The binder covers two neighboring features of anthocyanin 5-aromatic acyltransferase from the NPAAA clade: a strand available for backbone pairing, and a largely helical patch presenting a proline and a tyrosine. The 63-residue minibinder lays its first strand along the target's strand and rests its other strands against the patch. All structures and changes in binding described here are computed, not measured.

Target sequence: MASSSNIKIHEHIKVVPPSSNQTTSISLTFFDIFWLRFHPIEYILFYTLPNSQSDTSFFFQTIVPNLKSSLSLTLQHFLPLAGNIVWDFESQNPKIQYTPNDGVSLLIAESDLDFNHVIENSPKEAYLSRSFIPHLKSTNSFASIISLQITLFPKRGFSIGISTHHAVLDGKSVGIN

Starting design: MEAVEIIFMRSPDGDYIIEFKNNKNKLFFVVKDGKIYRVKKDGEEVEVARLEGDEVIEIKKLD

The predicted pose of the binder on its target:
């Protein structure tokens, strides 16, 4: 069995904006729809932790809660980001829709791979780093806009992986909320 | 705290692009036809690895 023993999943969280009671919808333009057919943009930042902050308890007790809080506050200012792309098959006009209790997926994981090796500039390690990027959930009528994964490398550092659709990253929804 | 950044994209032509950046280097790789190429500043593509199933086989003495 080809195991993914390099990645341990600790928790899968939905991070919600602090408060909103109302559904919000944003229509997508033809260019937005065109770009949705492309692969999402995937992005990883690797952070080396100093020795004083490198233990597992600091990651779970400080880094993760701080990321949750920062993300939640960011979503308050960019509410459609917490929503989803919704397809009405008959209309063929997808839209970004936020409904109350929508939020962003945050996956909290741990890797036993050698962090210093992972952050080398080799083509092999760059290509294999895709395992630290979360997948965006998608069906025929529904797609998540953005998903995050934070991965601990014990005693060394952590990574933040982000997957997002191109149309939302270009800020085409700026100024609607 | 030091950061390493990797970005994965697809071009409009469908090529898979990897941008690797740290404090010292900014490198571009293109994945196509089961191979990984490093893209030099002049646009020349140099094969540096190939894909075999789930494995990546690197070519020694990259660049």
């Amino acid at each position: 069995m080809a195991s993914s023993s390099n990645i341990k999943i600790h928790e899968h969280i939905k991070v919600v904006p602090p408060s909103s009671n109302q559904t919000t919808s944003i229509s997508l333009t033809f260019f937005d729809i065109f770009w949705l057919r492309f692969h999402p943009i995937e992005y990883i930042l690797f952070y080396t932790l100093p020795n004083s902050q490198s233990d597992t308890s600091f990651f779970f007790q400080t880094i993760v809660p701080n990321l949750k809080s920062s993300l939640s506050l960011t979503l308050q200012h960019f509410l459609p980001l917490a929503g989803n792309i919704v397809w009405d098959f008959e209309s063929q006009n997808p839209k970004i829709q936020y409904t109350p209790n929508d939020g962003v997926s945050l996956l909290i994981a741990e890797s036993d791979l050698d962090f210093n090796h992972v952050i080398e500039n080799s083509p092999k390690e760059a290509y294999l780093s895709r395992s630290f990027i979360p997948h965006l959930k998608s069906t025929n009528s529904f797609a998540s806009i953005i998903s995050l994964q934070i991965t601990l490398f014990p005693k060394r550092g952590f990574s933040i992986g982000i997957s997002t659709h191109h149309a939302v990253l270009d800020g085409k929804s700026v100024g609607i909320n | 705290m030091e950061a390493v950044e990797i970005i994965f994209m697809r071009s409009p032509d469908g090529d898979y692009i990897i941008e690797f950046k740290n404090n010292k280097n900014k490198l571009f790789f293109v994945v196509k036809d089961g191979k990984i190429y490093r893209v030099k500043k002049d646009g020349e593509e140099v094969e540096v690895a190939r894909l075999e199933g789930d494995e990546v086989i690197e070519i020694k003495k990259l660049d």

Each mutant is made from the current lead, initially the starting design, and mutations always refer to the binder.

The model suggests that Met1 to Gln, Ile6 to Val and Glu58 to Gln together lower affinity. No reliable pose emerges. In the lead, Met1 and Ile6 lie against target Tyr47 and Phe46, while Glu58 hydrogen-bonds to target Ser122 and the Lys124 backbone. Any of these could be disturbed.

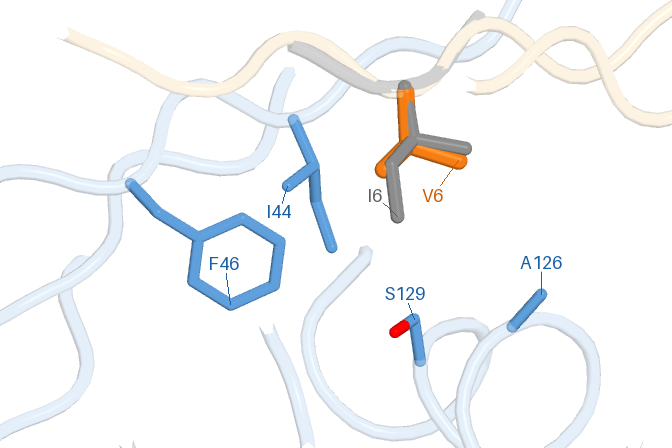
Ile6 to Val, with the old side chain gray, the new one orange, and target Ile44, Phe46, Ala126 and Ser129 blue. Throughout, dashed lines are the polar contacts of just the one model drawn; only those that persist from model to model count as bonds in the text.

In prediction, combining Glu5 to Asp, Ile6 to Ala and Phe20 to Met seems to hurt binding. The original side chains meet target Leu45, Phe46 and the Ile119 to Asn121 stretch, respectively. All three shrink, which may loosen the packing, but the mutant's placement is too uncertain to tell.

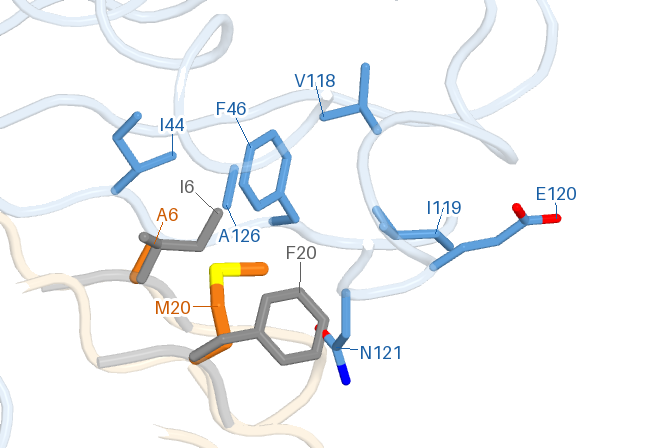
Ile6 to Ala and Phe20 to Met, near target Ile44, Phe46, Ile119 and Asn121.

The binder bearing Ile36 to Val is predicted to underperform the current lead. Ile36, on the fourth strand, touches target Tyr127. Valine is one carbon shorter and may not reach the ring, though there is no dependable pose to confirm this.

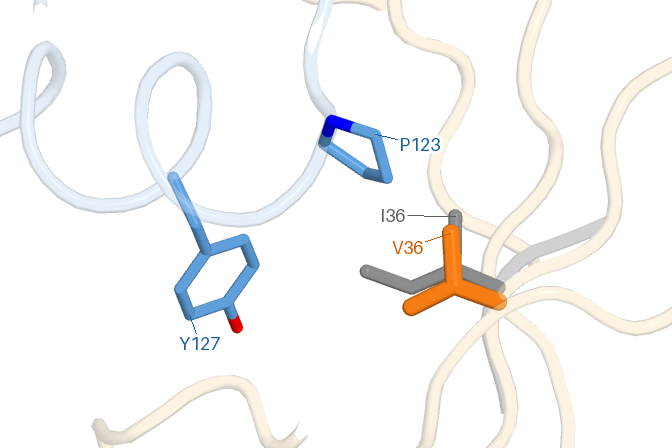
Ile36 to Val, with target Pro123 and Tyr127.

The model suggests that Ile18 to Glu leaves affinity lower than before. This second-strand residue also rests on target Tyr127, and the mutant cannot be placed with confidence. A carboxylate is probably costly to bury where a hydrocarbon side chain meets the ring.

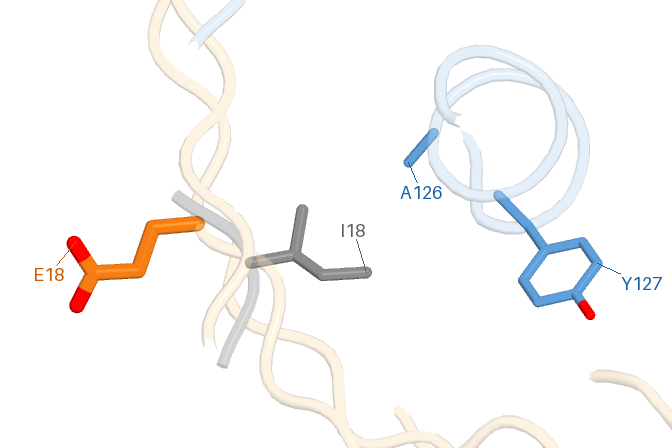
Ile18 to Glu, with target Ala126 and Tyr127.

Glu2 to Leu with Glu5 to Ile seems to weaken modelled binding. In the lead's first strand, Glu2 pairs its backbone with target Thr48 and Glu5 leans on target Leu45. The more hydrophobic strand yields no convincing complex, and the contacts do not explain why.

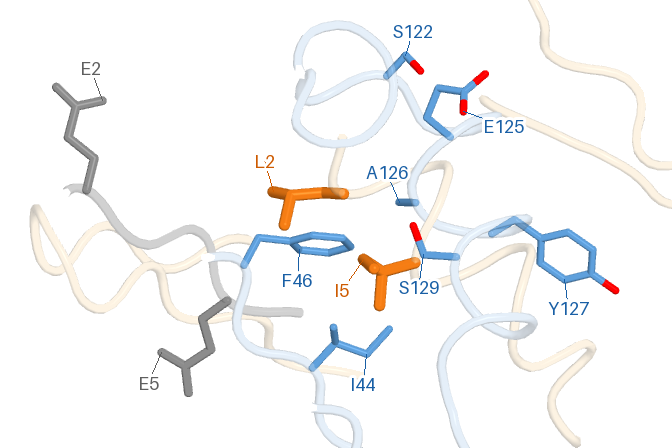
Glu2 to Leu and Glu5 to Ile, laid onto the earlier design's pose, with target Ile44, Phe46, Ala126 and Tyr127.

The binder bearing Phe8 to Tyr is predicted to outperform the current lead by a wide margin. This first-strand residue keeps its backbone pairing with target Glu42 and its packing against Glu42, Arg130 and Ile133. It gains a hydrogen bond to the target's Ala126 backbone, although packing on target Ile44 and Ser129 lapses and binder Tyr16 leaves target Tyr127. The added hydroxyl plausibly anchors the ring between strand and helix. This mutant becomes the current lead.

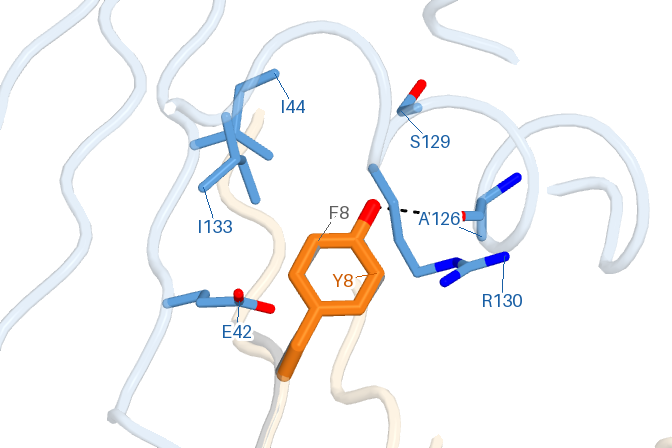
Phe8 to Tyr, among target Glu42, Ile44, Ala126, Ser129, Arg130 and Ile133.

The model suggests that Arg10 to His leaves affinity far lower. Arg10, further along the first strand, lies against target His39, whereas the mutant has no trustworthy pose. A short, rigid ring may be unable to copy the packing of a long, flexible chain.

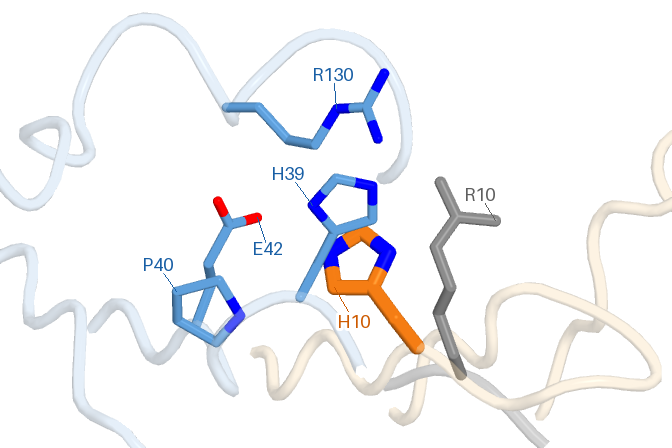
Arg10 to His, with target His39, Pro40, Glu42 and Arg130.

Phe20 to Leu seems to hurt predicted binding badly. From the second strand, phenylalanine covers target Glu120 and Asn121, while leucine reaches only Asn121. This target loop apparently suits a broad aromatic face better than a branched aliphatic group.

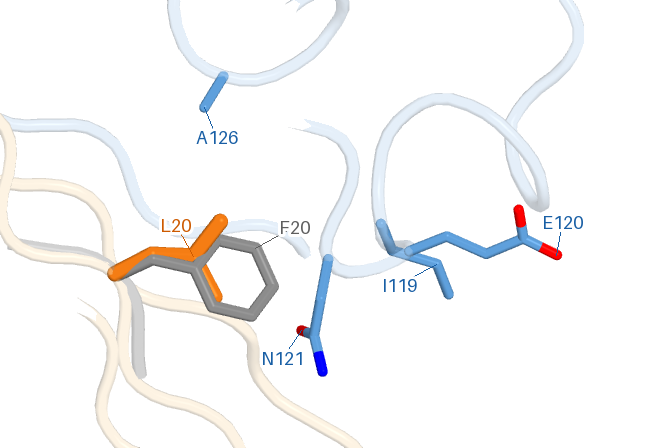
Phe20 to Leu, with target Ile119, Glu120, Asn121 and Ala126.

The binder bearing Arg10 to Met and Tyr16 to His is predicted to perform like the current lead. Met10 preserves the contact with target His39, suggesting that charge is dispensable there. His16 only grazes target Arg130, which Tyr16 lies against, while binder Tyr8 gains a hydrogen bond to that arginine's backbone. These effects may offset each other, and neither mutation is kept.

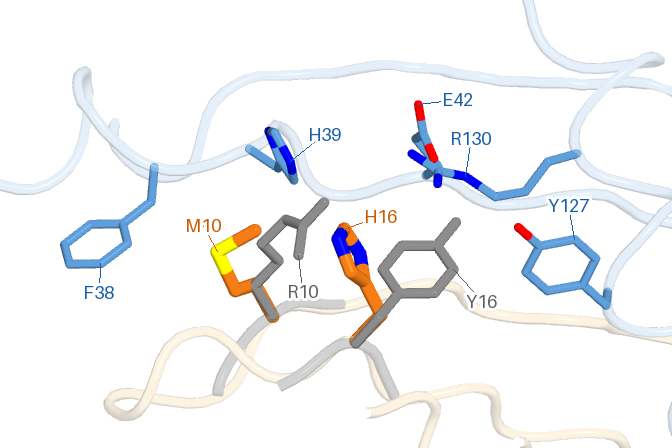
Arg10 to Met and Tyr16 to His, near target His39, Glu42, Tyr127 and Arg130.

The model suggests that Tyr16 to Arg lowers affinity sharply. The new second-strand arginine packs against and hydrogen-bonds to target Tyr127, but also brings its positive charge close to target Arg130. Repulsion in this particular arrangement may outweigh the new contacts, including those gained by binder Tyr8 and Phe29.

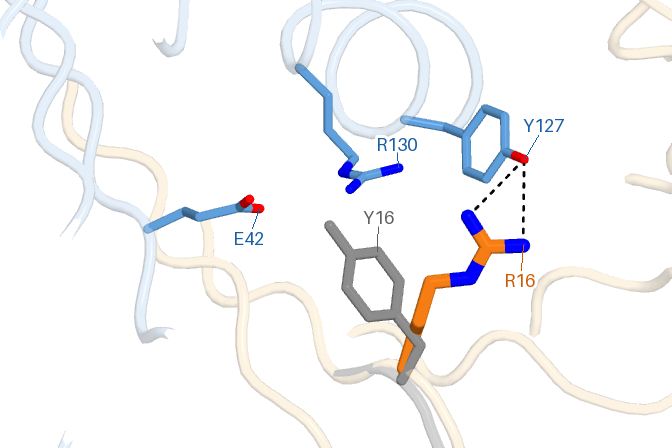
Tyr16 to Arg, with target Glu42, Tyr127 and Arg130.

Glu2 to Ile seems to help computed binding. In the current lead, the glutamate only brushes the target strand. Isoleucine settles against target Tyr47, and the backbone of binder Met1 gains a hydrogen bond to target Thr48. A beta-branched hydrophobic residue likely suits both the strand geometry and the aromatic neighbor. Ile2 is carried forward.

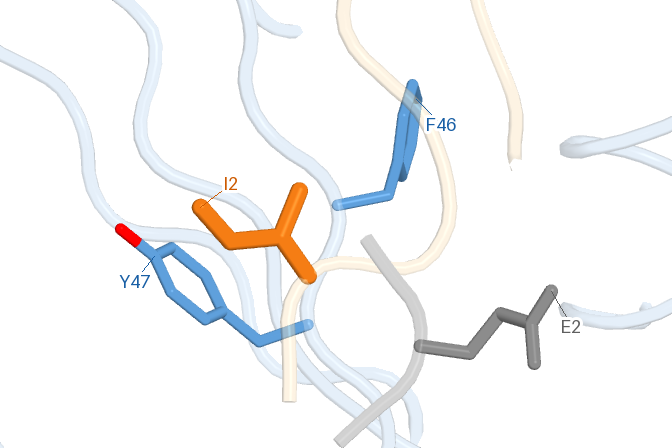
Glu2 to Ile, with the old binder laid onto the new pose beside target Phe46 and Tyr47.

The binder bearing Phe20 to Trp, Asn25 to Lys and Leu27 to Tyr is expected to outperform the current lead. Trp20 retains target Glu120 and Asn121 and extends to Ala126. On the third strand, position 25 gives up a hydrogen bond to target Asn121 and position 27 loses most of its contact there, while binder Leu62 gains packing along target Asn121 to Pro123. The larger ring may contribute, but its effect is not isolated. All three mutations are kept.

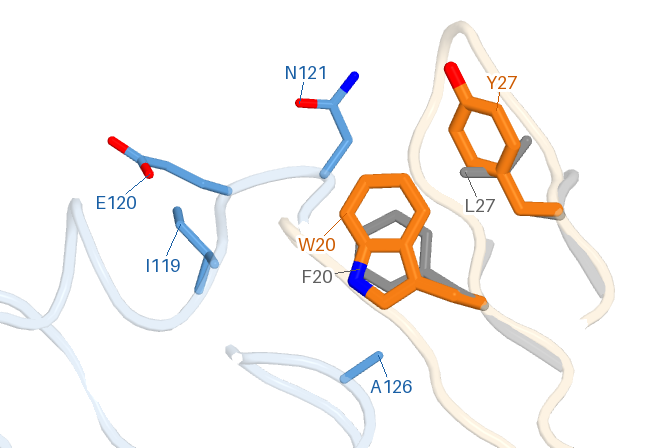
Phe20 to Trp and Leu27 to Tyr, with target Ile119, Glu120, Asn121 and Ala126.

The model suggests that Ala3 to Val with Leu51 to Pro leaves affinity much lower. In the lead, Ala3 pairs with the backbone of target Phe46 and Leu51 touches target Tyr127. The mutant has no well-defined pose. Proline lacks a backbone NH and could distort the fifth strand, though the valine may also be responsible.

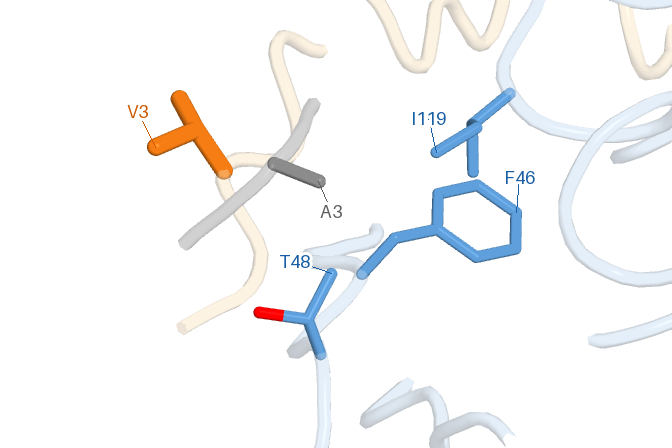
Ala3 to Val, laid onto the earlier design's pose, with target Phe46, Thr48 and Ile119.

Arg10 to Tyr with Glu58 to Arg seems to reduce predicted binding. Tyr10 keeps target His39 and adds a hydrogen bond to Glu42. In the binder's loop, however, Arg58 loses the glutamate's hydrogen bonds to target Ser122 and Lys124. Binder Ile18 also shifts from target Tyr127 to Ala126, which binder Trp20 no longer covers. Either mutation could be at fault.

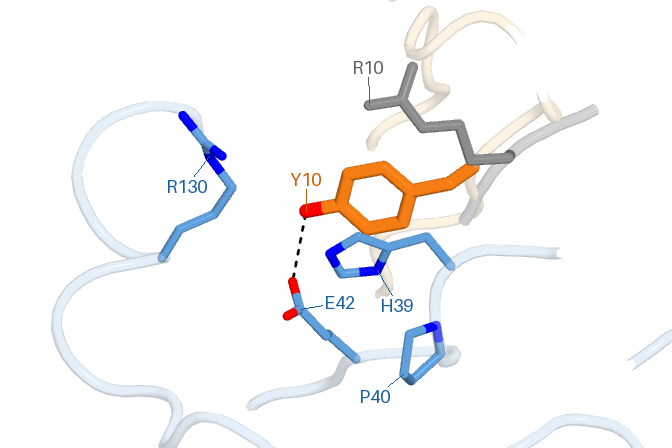
Arg10 to Tyr, with target His39, Pro40, Glu42 and Arg130.

The binder bearing Tyr16 to Lys and Glu58 to Asp is predicted to outperform the current lead. Lys16 leaves target Arg130 and only skims Tyr127, and Asp58 makes no lasting target contact, so their own contacts do not explain the gain. The benefit may be indirect, since binder Ile59 now meets target Pro123 and Lys124, and binder Ile18 adds target Ala126. Both mutations are carried forward.

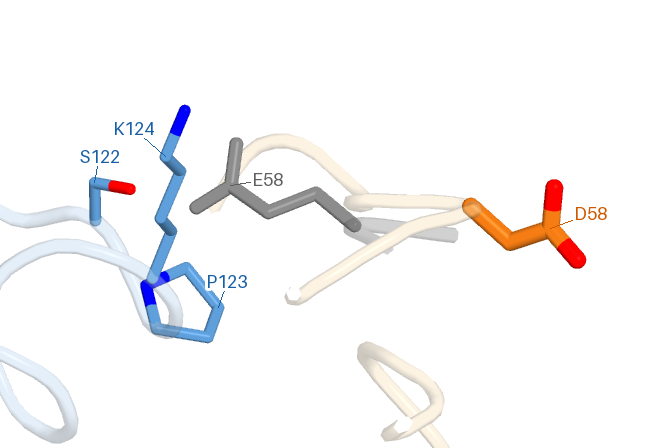
Glu58 to Asp, with target Ser122, Pro123 and Lys124.

The model suggests that Trp20 to Val leaves affinity far lower than before. Valine loses target Glu120 and scarcely reaches Asn121 or Ala126, and new packing by binder Ile6 and Ala49 evidently does not compensate. As with leucine, the likely cause is the missing aromatic surface.

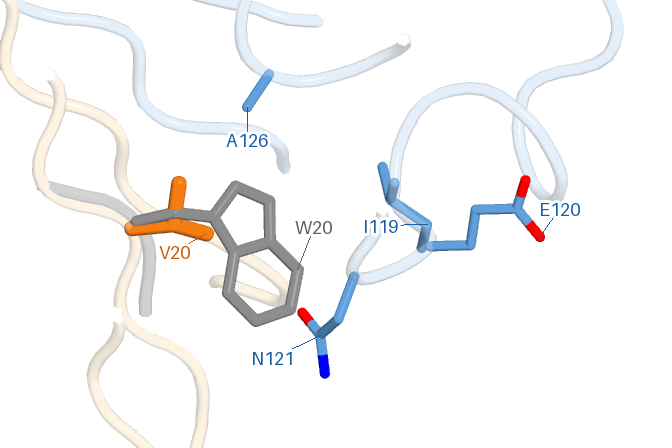
Trp20 to Val, with target Ile119, Glu120, Asn121 and Ala126.

Together, Val4 to Ala, Asp54 to Asn and Leu62 to Phe seem to damage modelled binding severely. Ala4 maintains backbone pairing but loses side-chain packing on target Phe46 and Ile119. In the binder's loops, position 54 loses a marginal contact with target Met1, and Phe62 trades target Ser122 for Asn121. Binder Trp20 also loses target Ala126. A gap at position 4 is a plausible cause, though untested alone.

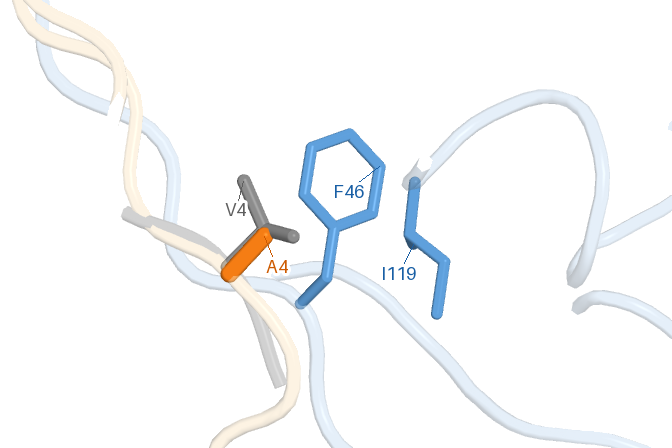
Val4 to Ala, with target Phe46 and Ile119.

The best design overall carries Glu2 to Ile, Phe8 to Tyr, Tyr16 to Lys, Phe20 to Trp, Asn25 to Lys, Leu27 to Tyr and Glu58 to Asp. It is predicted to bind far better than the starting design, with a confidently modelled interface.

Final design: MIAVEIIYMRSPDGDKIIEWKNNKKKYFFVVKDGKIYRVKKDGEEVEVARLEGDEVIDIKKLD

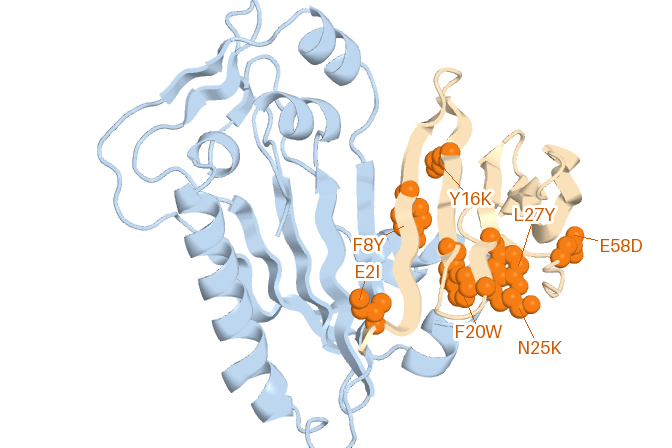
The final complex, with the target pale blue, the binder pale orange and side chains that differ from the start as orange spheres.

The predictions favor a first strand paired with the target from Glu42 to Thr48. On that binder strand, they favor isoleucine at position 2, a long flexible side chain at 10 and, above all, tyrosine at 8 to reach the target's helical backbone. Binder Val4 and Ile6 supply hydrophobic packing that appears worth preserving. Over the helical patch, the predictions favor a large aromatic at binder position 20, isoleucines at 18 and 36 against target Tyr127, and nonpolar cover for target Pro123. The binder's original hydrogen bonds from positions 25 and 58 appear expendable when other contacts replace them.

The predictions argue against leucine or valine at binder position 20, a carboxylate at 18, a shorter side chain at 36, histidine at 10, and an arginine at 16 that approaches target Arg130. Proline in the fifth strand is also suspect, although it is seen only in combination.